The starting design was a 68-residue minibinder that rested its first and third helices against an AIG1-type G domain-containing protein from Percomorphaceae.

Target sequence, possibly a single domain of the protein: MATDGETTNQWKTTVIISSSIQNHESCRILSTQQHRIRFSDRITSGAFIFPLSGTAFLFVELQELAENSEELELMDRIKNFVEIHRNCFLLLFAPLNEPKELQTLKVIQNRFFGSNLKILTVRNYAEMVKGMLMIVKATSKPHMDSIRDRNASG

Starting binder sequence: NDNSDMSEKDFELLFKMQLLFLRMIKDGKKVRKTAKKFKKIVERLIKKNKNPDKAATSFLEFLNKILN

The predicted pose of the binder on its target:
């Protein structure tokens, strides 16, 4: 969404979000921060793609590991995501910091042992959005400091 | 050392470094000094193993992106 934010000294980026989660709270949070958001049904369900940094995130909740059939489908989805995206992260929603959440983390780590998958646990949707944006900003070579410097002088 | 595979202990270290580092980024902490320290450790893990795992080289690549 293009807004009046173009007149400020704030860093902005583009994110492509799976249509499967277009009503998710994280999308509402992102929309208030004036980043350019586009939805797609052509990317992995639950994915957030940041094309300017070449970074991809896959959002996972603990409920997806509650059933054996859902666990297998989730693991296949993560596997395909890892094969498509060289610089990929799993966002594991762990709001309660309980033993079940830790066990879920270990299951995923063991399954994707030795892969390029990087895992970030988040406790709420604001942390999820902040975590994605902080990682993307830190790895977005061409635009991080020059955007601030250019707008500050002008 | 001529070992072709990373040990489970070395993978646990790599994974713990990765989790900590990503949490630091998420929390907005200054990460450049930690990135340099972790880079040296990951480089030693890669040198120690004849066939370093994709996890180690992927994390090194990520750290290099942070350090420019």
């Amino acid at each position: 969404m293009a807004t009046d934010g173009e007149t400020t000294n704030q860093w902005k980026t583009t994110v492509i979000i799976s249509s499967s989660i277009q009503n998710h709270e994280s999308c509402r949070i992102l929309s208030t921060q004036q980043h350019r958001i586009r939805f797609s049904d052509r990317i992995t369900s639950g994915a957030f793609i940041f094309p300017l940094s070449g970074t991809a995130f896959l959002f996972v909740e603990l409920q997806e590991l509650a059933e054996n059939s859902e666990e297998l489908e989730l693991m296949d989805r993560i596997k395909n995501f890892v094969e498509i995206h060289r610089n990929c992260f799993l966002l594991l929603f762990a709001p309660l910091n309980e033993p079940k959440e830790l066990q879920t983390l270990k299951v995923i780590q063991n399954r994707f042992f030795g892969s390029n998958l990087k895992i970030l646990t988040v406790r709420n949707y604001a942390e999820m959005v902040k975590g994605m944006l902080m990682i993307v900003k830190a790895t977005s070579k061409p635009h991080m400091d020059s955007i601030r410097d250019r707008n500050a002088s002008g | 050392n001529d070992n072709s595979d990373m040990s489970e202990k070395d993978f646990e270290l790599l994974f713990k470094m990765q989790l900590l580092f990503l949490r630091m980024i998420k929390d907005g902490k200054k990460v450049r000094k930690t990135a340099k320290k972790f880079k040296k450790i990951v480089e030693r893990l890669i040198k120690k193993n004849k066939n370093p795992d994709k996890a180690a080289t992927s994390f090194l690549e990520f750290l290099n992106k942070i350090l420019n």

All structures and binding effects described here were inferred by computation, not observed in experiments.

On binder helix 1, Phe11 and Phe15 lay against target Phe113 and Gln109, respectively. Binder Leu22 and Ile25 covered target Phe89, Met134 and Ile135, and binder Lys26 paired with target Glu127. Helix 3 ran from the target loop around Gly114 to target Ala138. Each variant carried one swap in the reference, the best binder up to that point, which was initially the starting design.

Asp27Ala sharply decreased predicted affinity. Binder Asp27, on helix 1, had only grazed target Lys130, yet the alanine variant could not be placed reliably. A lost attraction between opposite charges may have contributed, but so faint a contact did not explain the size of the effect.

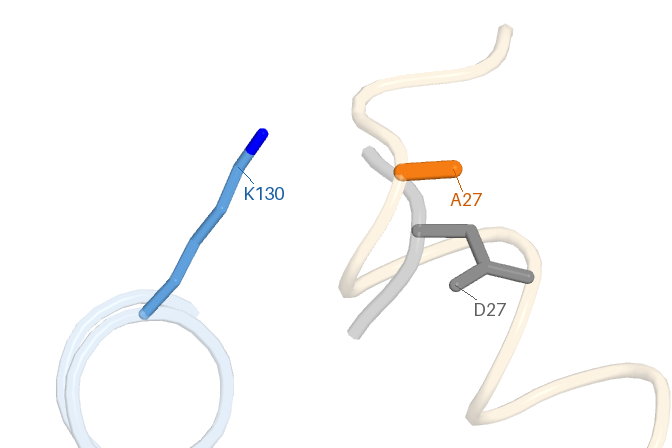
Asp27Ala beside target Lys130, with the old side chain gray, the new one orange and target residues blue, as in all close-ups. Only one of the repeated predictions is pictured each time, with dashes for its possible hydrogen bonds; the text counts only contacts that most of the models share.

With Ser58Glu, predicted affinity decreased steeply. The helix 3 serine had rested on target Asn116 and hydrogen-bonded to target Lys118. Although glutamate could in principle pair with that lysine, no dependable complex emerged, suggesting that the longer, charged side chain fitted poorly.

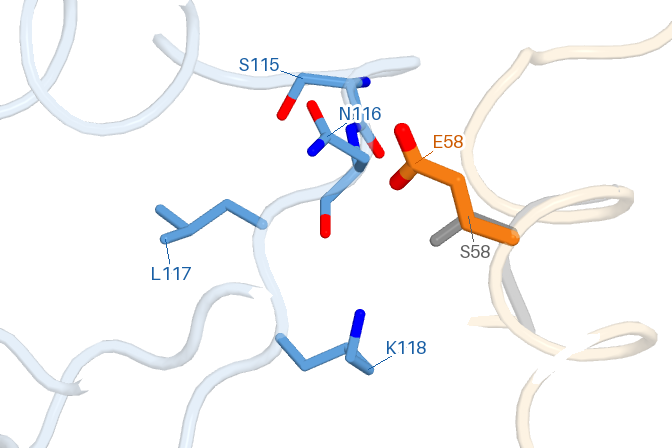
Ser58Glu laid onto the reference pose, with target Ser115, Asn116, Leu117 and Lys118.

Ala55Glu caused a large decrease in predicted affinity. The helix 3 alanine had sat against target Gly114, and glutamate left the binding mode uncertain. Such a close approach to the target's backbone probably offered little room or water for a carboxylate.

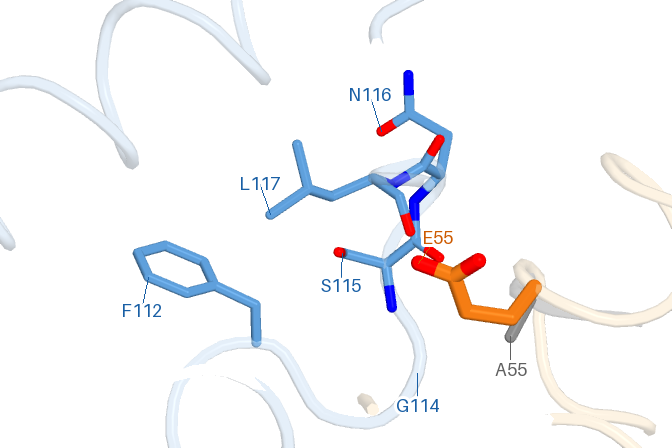
Ala55Glu superposed on the reference pose, near target Gly114, Ser115 and Asn116.

Ser58Ala decreased predicted affinity. The swap removed the hydroxyl that had bonded to target Lys118, and the binder's placement became doubtful. Small size alone was apparently insufficient here.

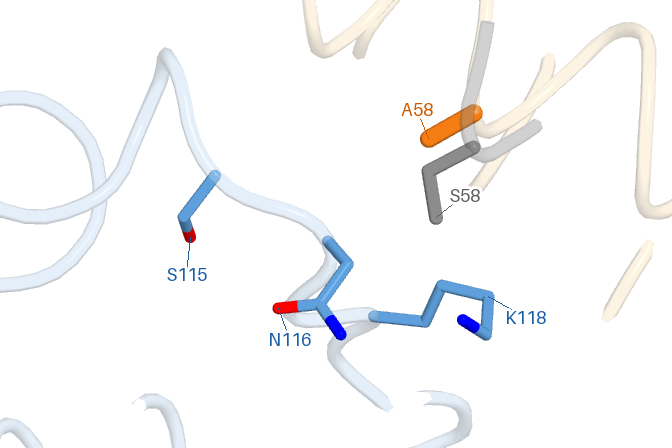
Ser58Ala with target Ser115, Asn116 and Lys118.

Ile66Leu left predicted affinity about unchanged and was not kept. Isoleucine on helix 3 had leaned on target Ala138, whereas leucine merely brushed it. Loosening this contact seemed to cost little.

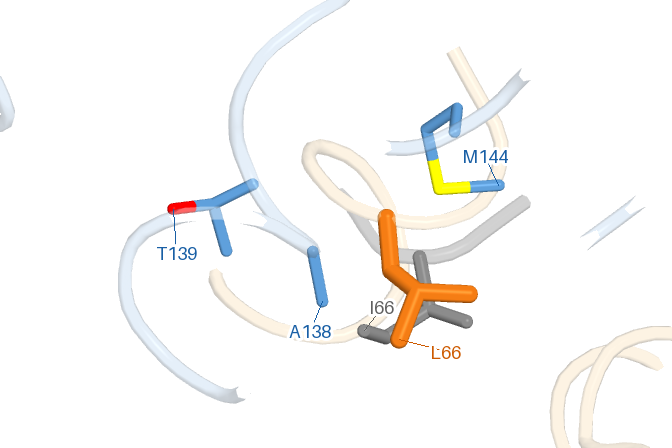
Ile66Leu near target Ala138 and Thr139.

For Phe62Met, the decrease in predicted affinity was large. The ring on helix 3 had nestled among target Phe89, Lys118, Ile135 and Thr139, and without it no convincing arrangement was found. Methionine is also hydrophobic, but its thin, flexible chain probably could not replace a broad aromatic face.

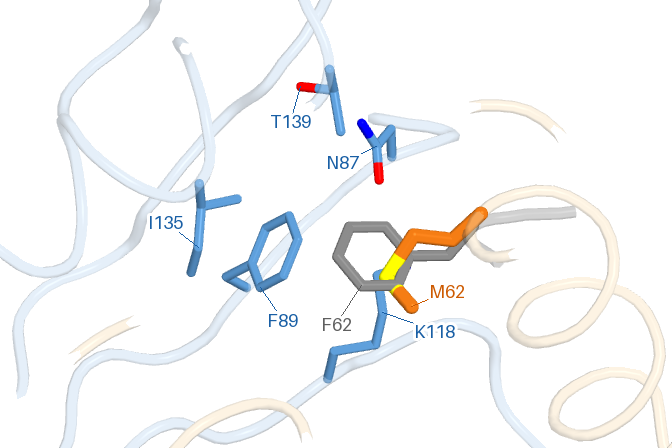
Phe62Met overlaid on the reference pose, among target Phe89, Lys118, Ile135 and Thr139.

Gly28Ile decreased predicted affinity. This glycine, in the loop after binder helix 1, had lightly touched target Met134, and the variant had no well-defined position on the target. A branched side chain may have crowded the methionine or restricted the loop's backbone.

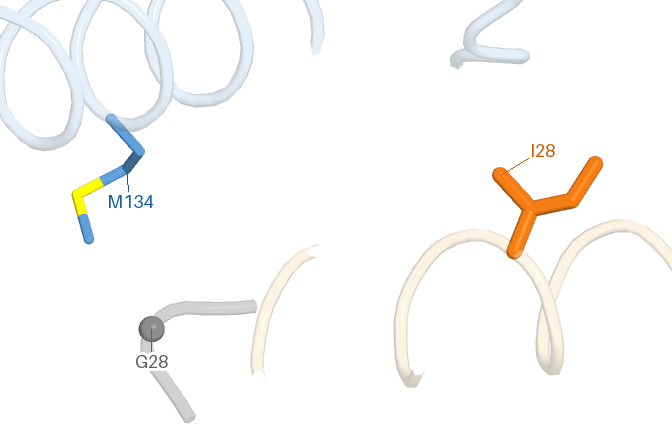
Gly28Ile laid onto the reference pose, beside target Met134.

Phe11Lys increased predicted affinity, and this variant became the reference. Lysine lay against target Phe113 as the ring had, while binder Phe15 gained contact with target Ile119 and binder Asp53 lost contact with target Gly114. Lysine's methylenes may have preserved the packing while its charged tip suited the surrounding water.

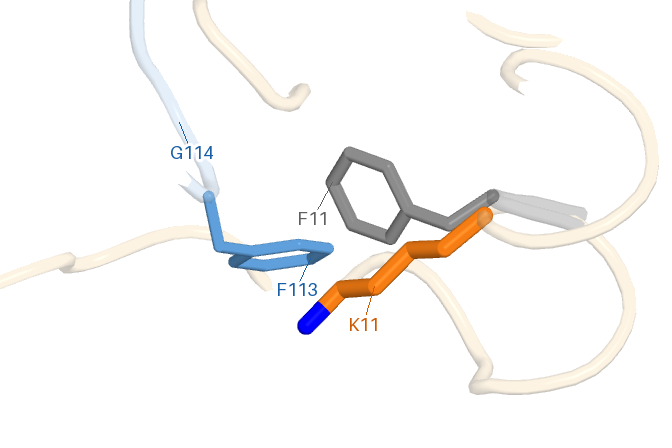
Phe11Lys with target Phe113 and Gly114.

Lys26Asp greatly decreased predicted affinity. The lysine had stretched across target Leu120 and Gly131 and formed a salt bridge with target Glu127. Aspartate gave no trustworthy complex, presumably because it shortened that reach and set one negative charge near another.

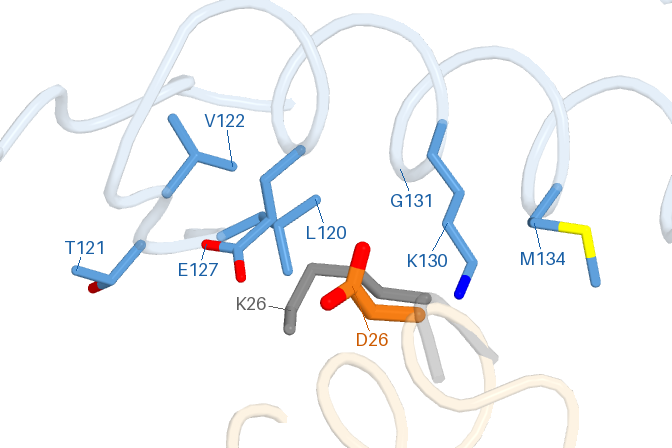
Lys26Asp superposed on the reference pose, near target Leu120, Glu127 and Gly131.

With Ile66Val, predicted affinity increased, and the swap joined Lys11 in the reference. Valine, one carbon smaller, met target Ala138 just as isoleucine had. A compact group may have fitted more easily, although the unchanged contacts offered no explanation.

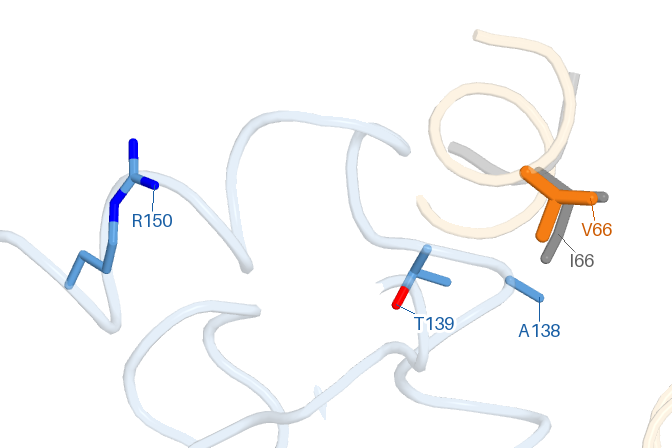
Ile66Val near target Ala138 and Thr139.

Ala55Ser made no appreciable difference to predicted affinity, so alanine stayed. Serine remained against target Gly114 but lacked the backbone hydrogen bond that alanine made to it in the reference. Set beside the glutamate result, this suggested a site that tolerated small residues.

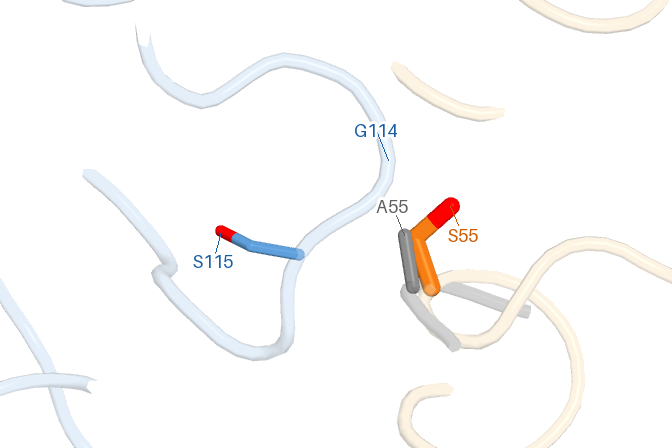
Ala55Ser beside target Gly114 and Ser115.

Ser58Gln brought a decrease in predicted affinity. Glutamine still touched target Asn116 but did not reproduce the hydrogen bond to target Lys118, and binder Glu61 lost its salt bridge to target Arg86. Taken together, the swaps at this position pointed to a need for both short length and polarity.

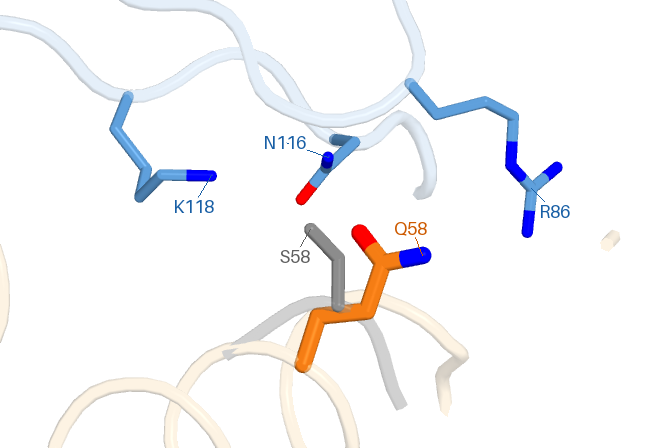
Ser58Gln with target Arg86, Asn116 and Lys118.

Gln18Arg decreased predicted affinity sharply. The helix 1 glutamine had only skimmed target Lys118, whereas arginine pressed against it and hydrogen-bonded to the backbone of target Ser115 and Leu117. These added contacts did not account for the loss; confining a positive charge beside a lysine may have outweighed them.

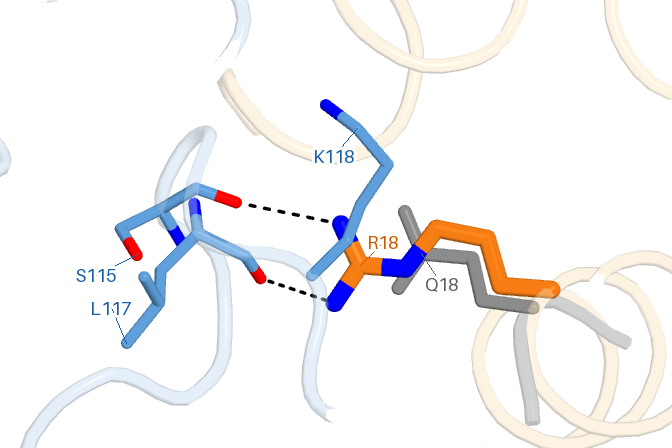
Gln18Arg with target Ser115, Leu117 and Lys118.

After Arg23Tyr, predicted affinity showed a large decrease. The helix 1 arginine had made only marginal contact with target Leu120, yet tyrosine left the binder without a reliable placement. The contacts did not reveal why.

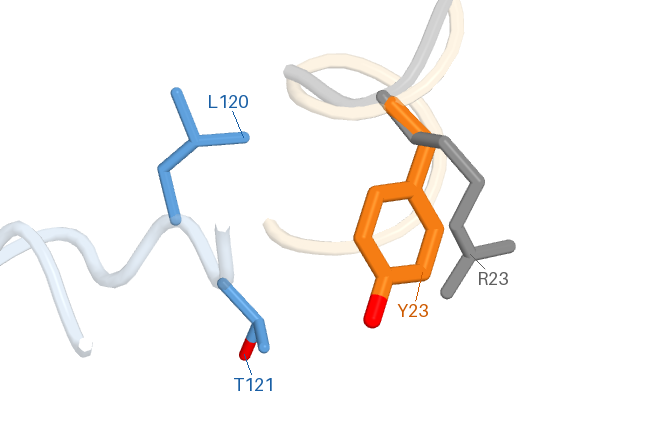
Arg23Tyr overlaid on the reference pose, near target Leu120 and Thr121.

Gly28Val strongly decreased predicted affinity. Glycine's glancing contact with target Met134 gave way to an uncertain complex, as it had with isoleucine. Both replacements branch next to the backbone, supporting the inference that this binder loop needed glycine's small size or conformational freedom.

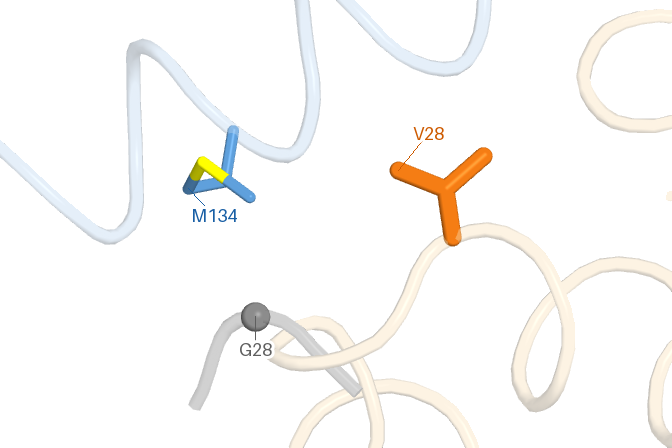
Gly28Val laid onto the reference pose, beside target Met134.

Leu22Met produced a steep decrease in predicted affinity. Methionine kept leucine's contact with target Phe89 but exchanged target Ile135 for Lys118. Binder Ala55 and Val66 lost their packing on target Gly114 and Ala138, respectively, and new hydrogen bonds from binder Lys11 and Asp53 to target Gln109 and Gly114 did not compensate. Leucine's branched shape probably seated the helix better on the hydrophobic patch.

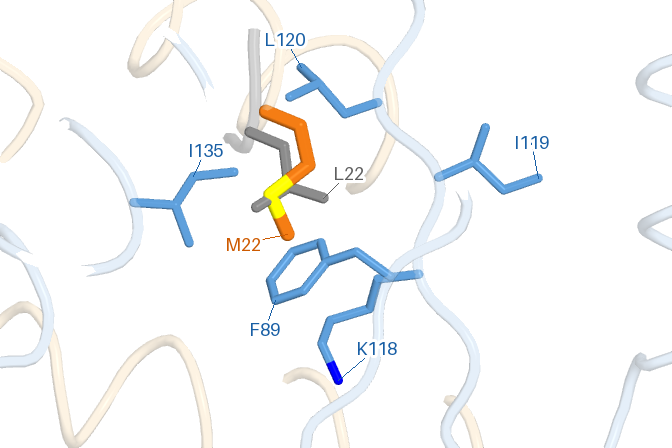
Leu22Met among target Phe89, Lys118 and Ile135.

Val66Leu decreased predicted affinity. Both side chains reached target Ala138, but with leucine, binder Ala55 no longer rested on target Gly114. Since leucine had earlier matched isoleucine, valine's advantage over both plausibly lay in its size.

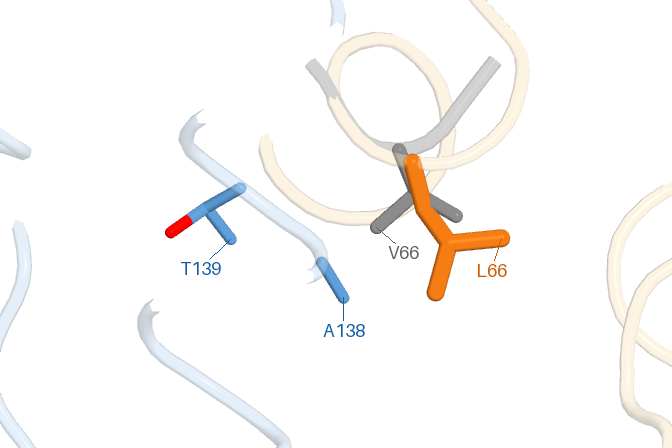
Val66Leu near target Ala138 and Thr139.

Asp53Pro increased predicted affinity and entered the reference alongside Lys11 and Val66. In the loop before binder helix 3, aspartate had touched target Gly114; proline settled on target Phe113 instead. Binder Leu14 also reached that ring, and binder Gln18 engaged target Lys118 and hydrogen-bonded to the backbone of target Ile119, although binder Ala55 lost its packing on target Gly114. Proline may have stiffened the loop while giving the ring a nonpolar partner.

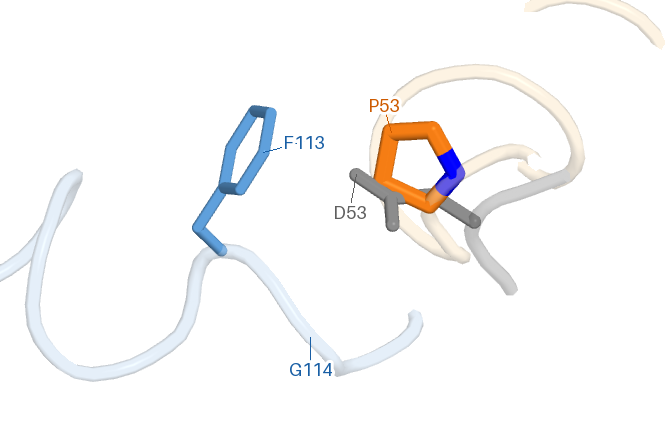
Asp53Pro with target Phe113 and Gly114.

With Lys11Met, predicted affinity decreased, and lysine was retained. Either side chain contacted target Phe113. With methionine, however, binder residues 53 to 55 rearranged around target Gly114, gaining backbone hydrogen bonds, while binder Gln18 lost its bond to target Ile119 and binder Leu19 left target Leu105. Lysine had thus outranked both phenylalanine and methionine, suggesting that its charged end mattered.

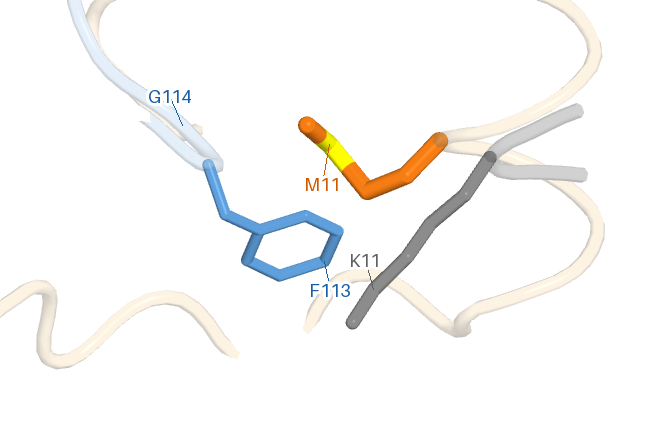
Lys11Met with target Phe113 and Gly114.

The best design overall was Phe11Lys + Asp53Pro + Ile66Val, with a confidently modelled interface and a large increase in predicted affinity over the start.

Its sequence: NDNSDMSEKDKELLFKMQLLFLRMIKDGKKVRKTAKKFKKIVERLIKKNKNPPKAATSFLEFLNKVLN

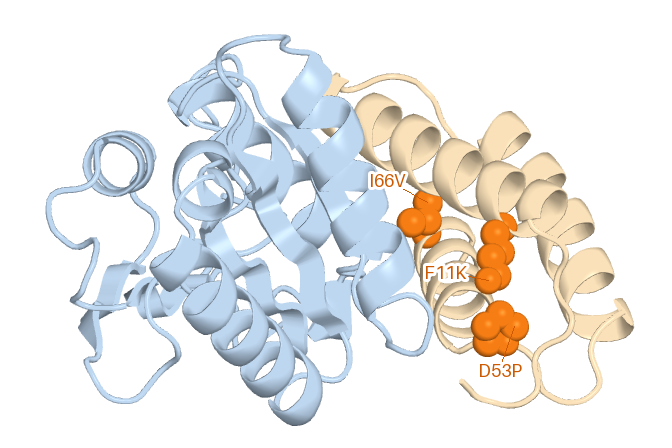
The whole final complex, with the target pale blue, the binder pale orange and side chains that differ from the start as orange spheres.

The predictions favored a binder that covered two hydrophobic sites. Over target Phe89, Met134 and Ile135, they preferred an aromatic ring at binder position 62 and leucine at 22, accompanied by Ile25. Around target Phe113, they preferred proline at binder position 53, lysine at 11 and a small residue at 55, alongside Leu14 and Phe15. Salt bridges joined binder Lys26 to target Glu127 and binder Glu61 to target Arg86. The roles of binder Leu14, Phe15, Ile25 and Glu61 rested on modelled contacts alone, as none was swapped.

Elsewhere on the binder, the predictions favored neutral glutamine at 18, serine at 58 and valine at 66, although the final model showed neither the serine's hydrogen bond nor the valine's packing. They argued against acidic residues at 26, 55 or 58, arginine at 18, methionine at 11, 22 or 62, and branched residues at 28. They also favored keeping binder Arg23 and Asp27, however lightly those residues touched the target.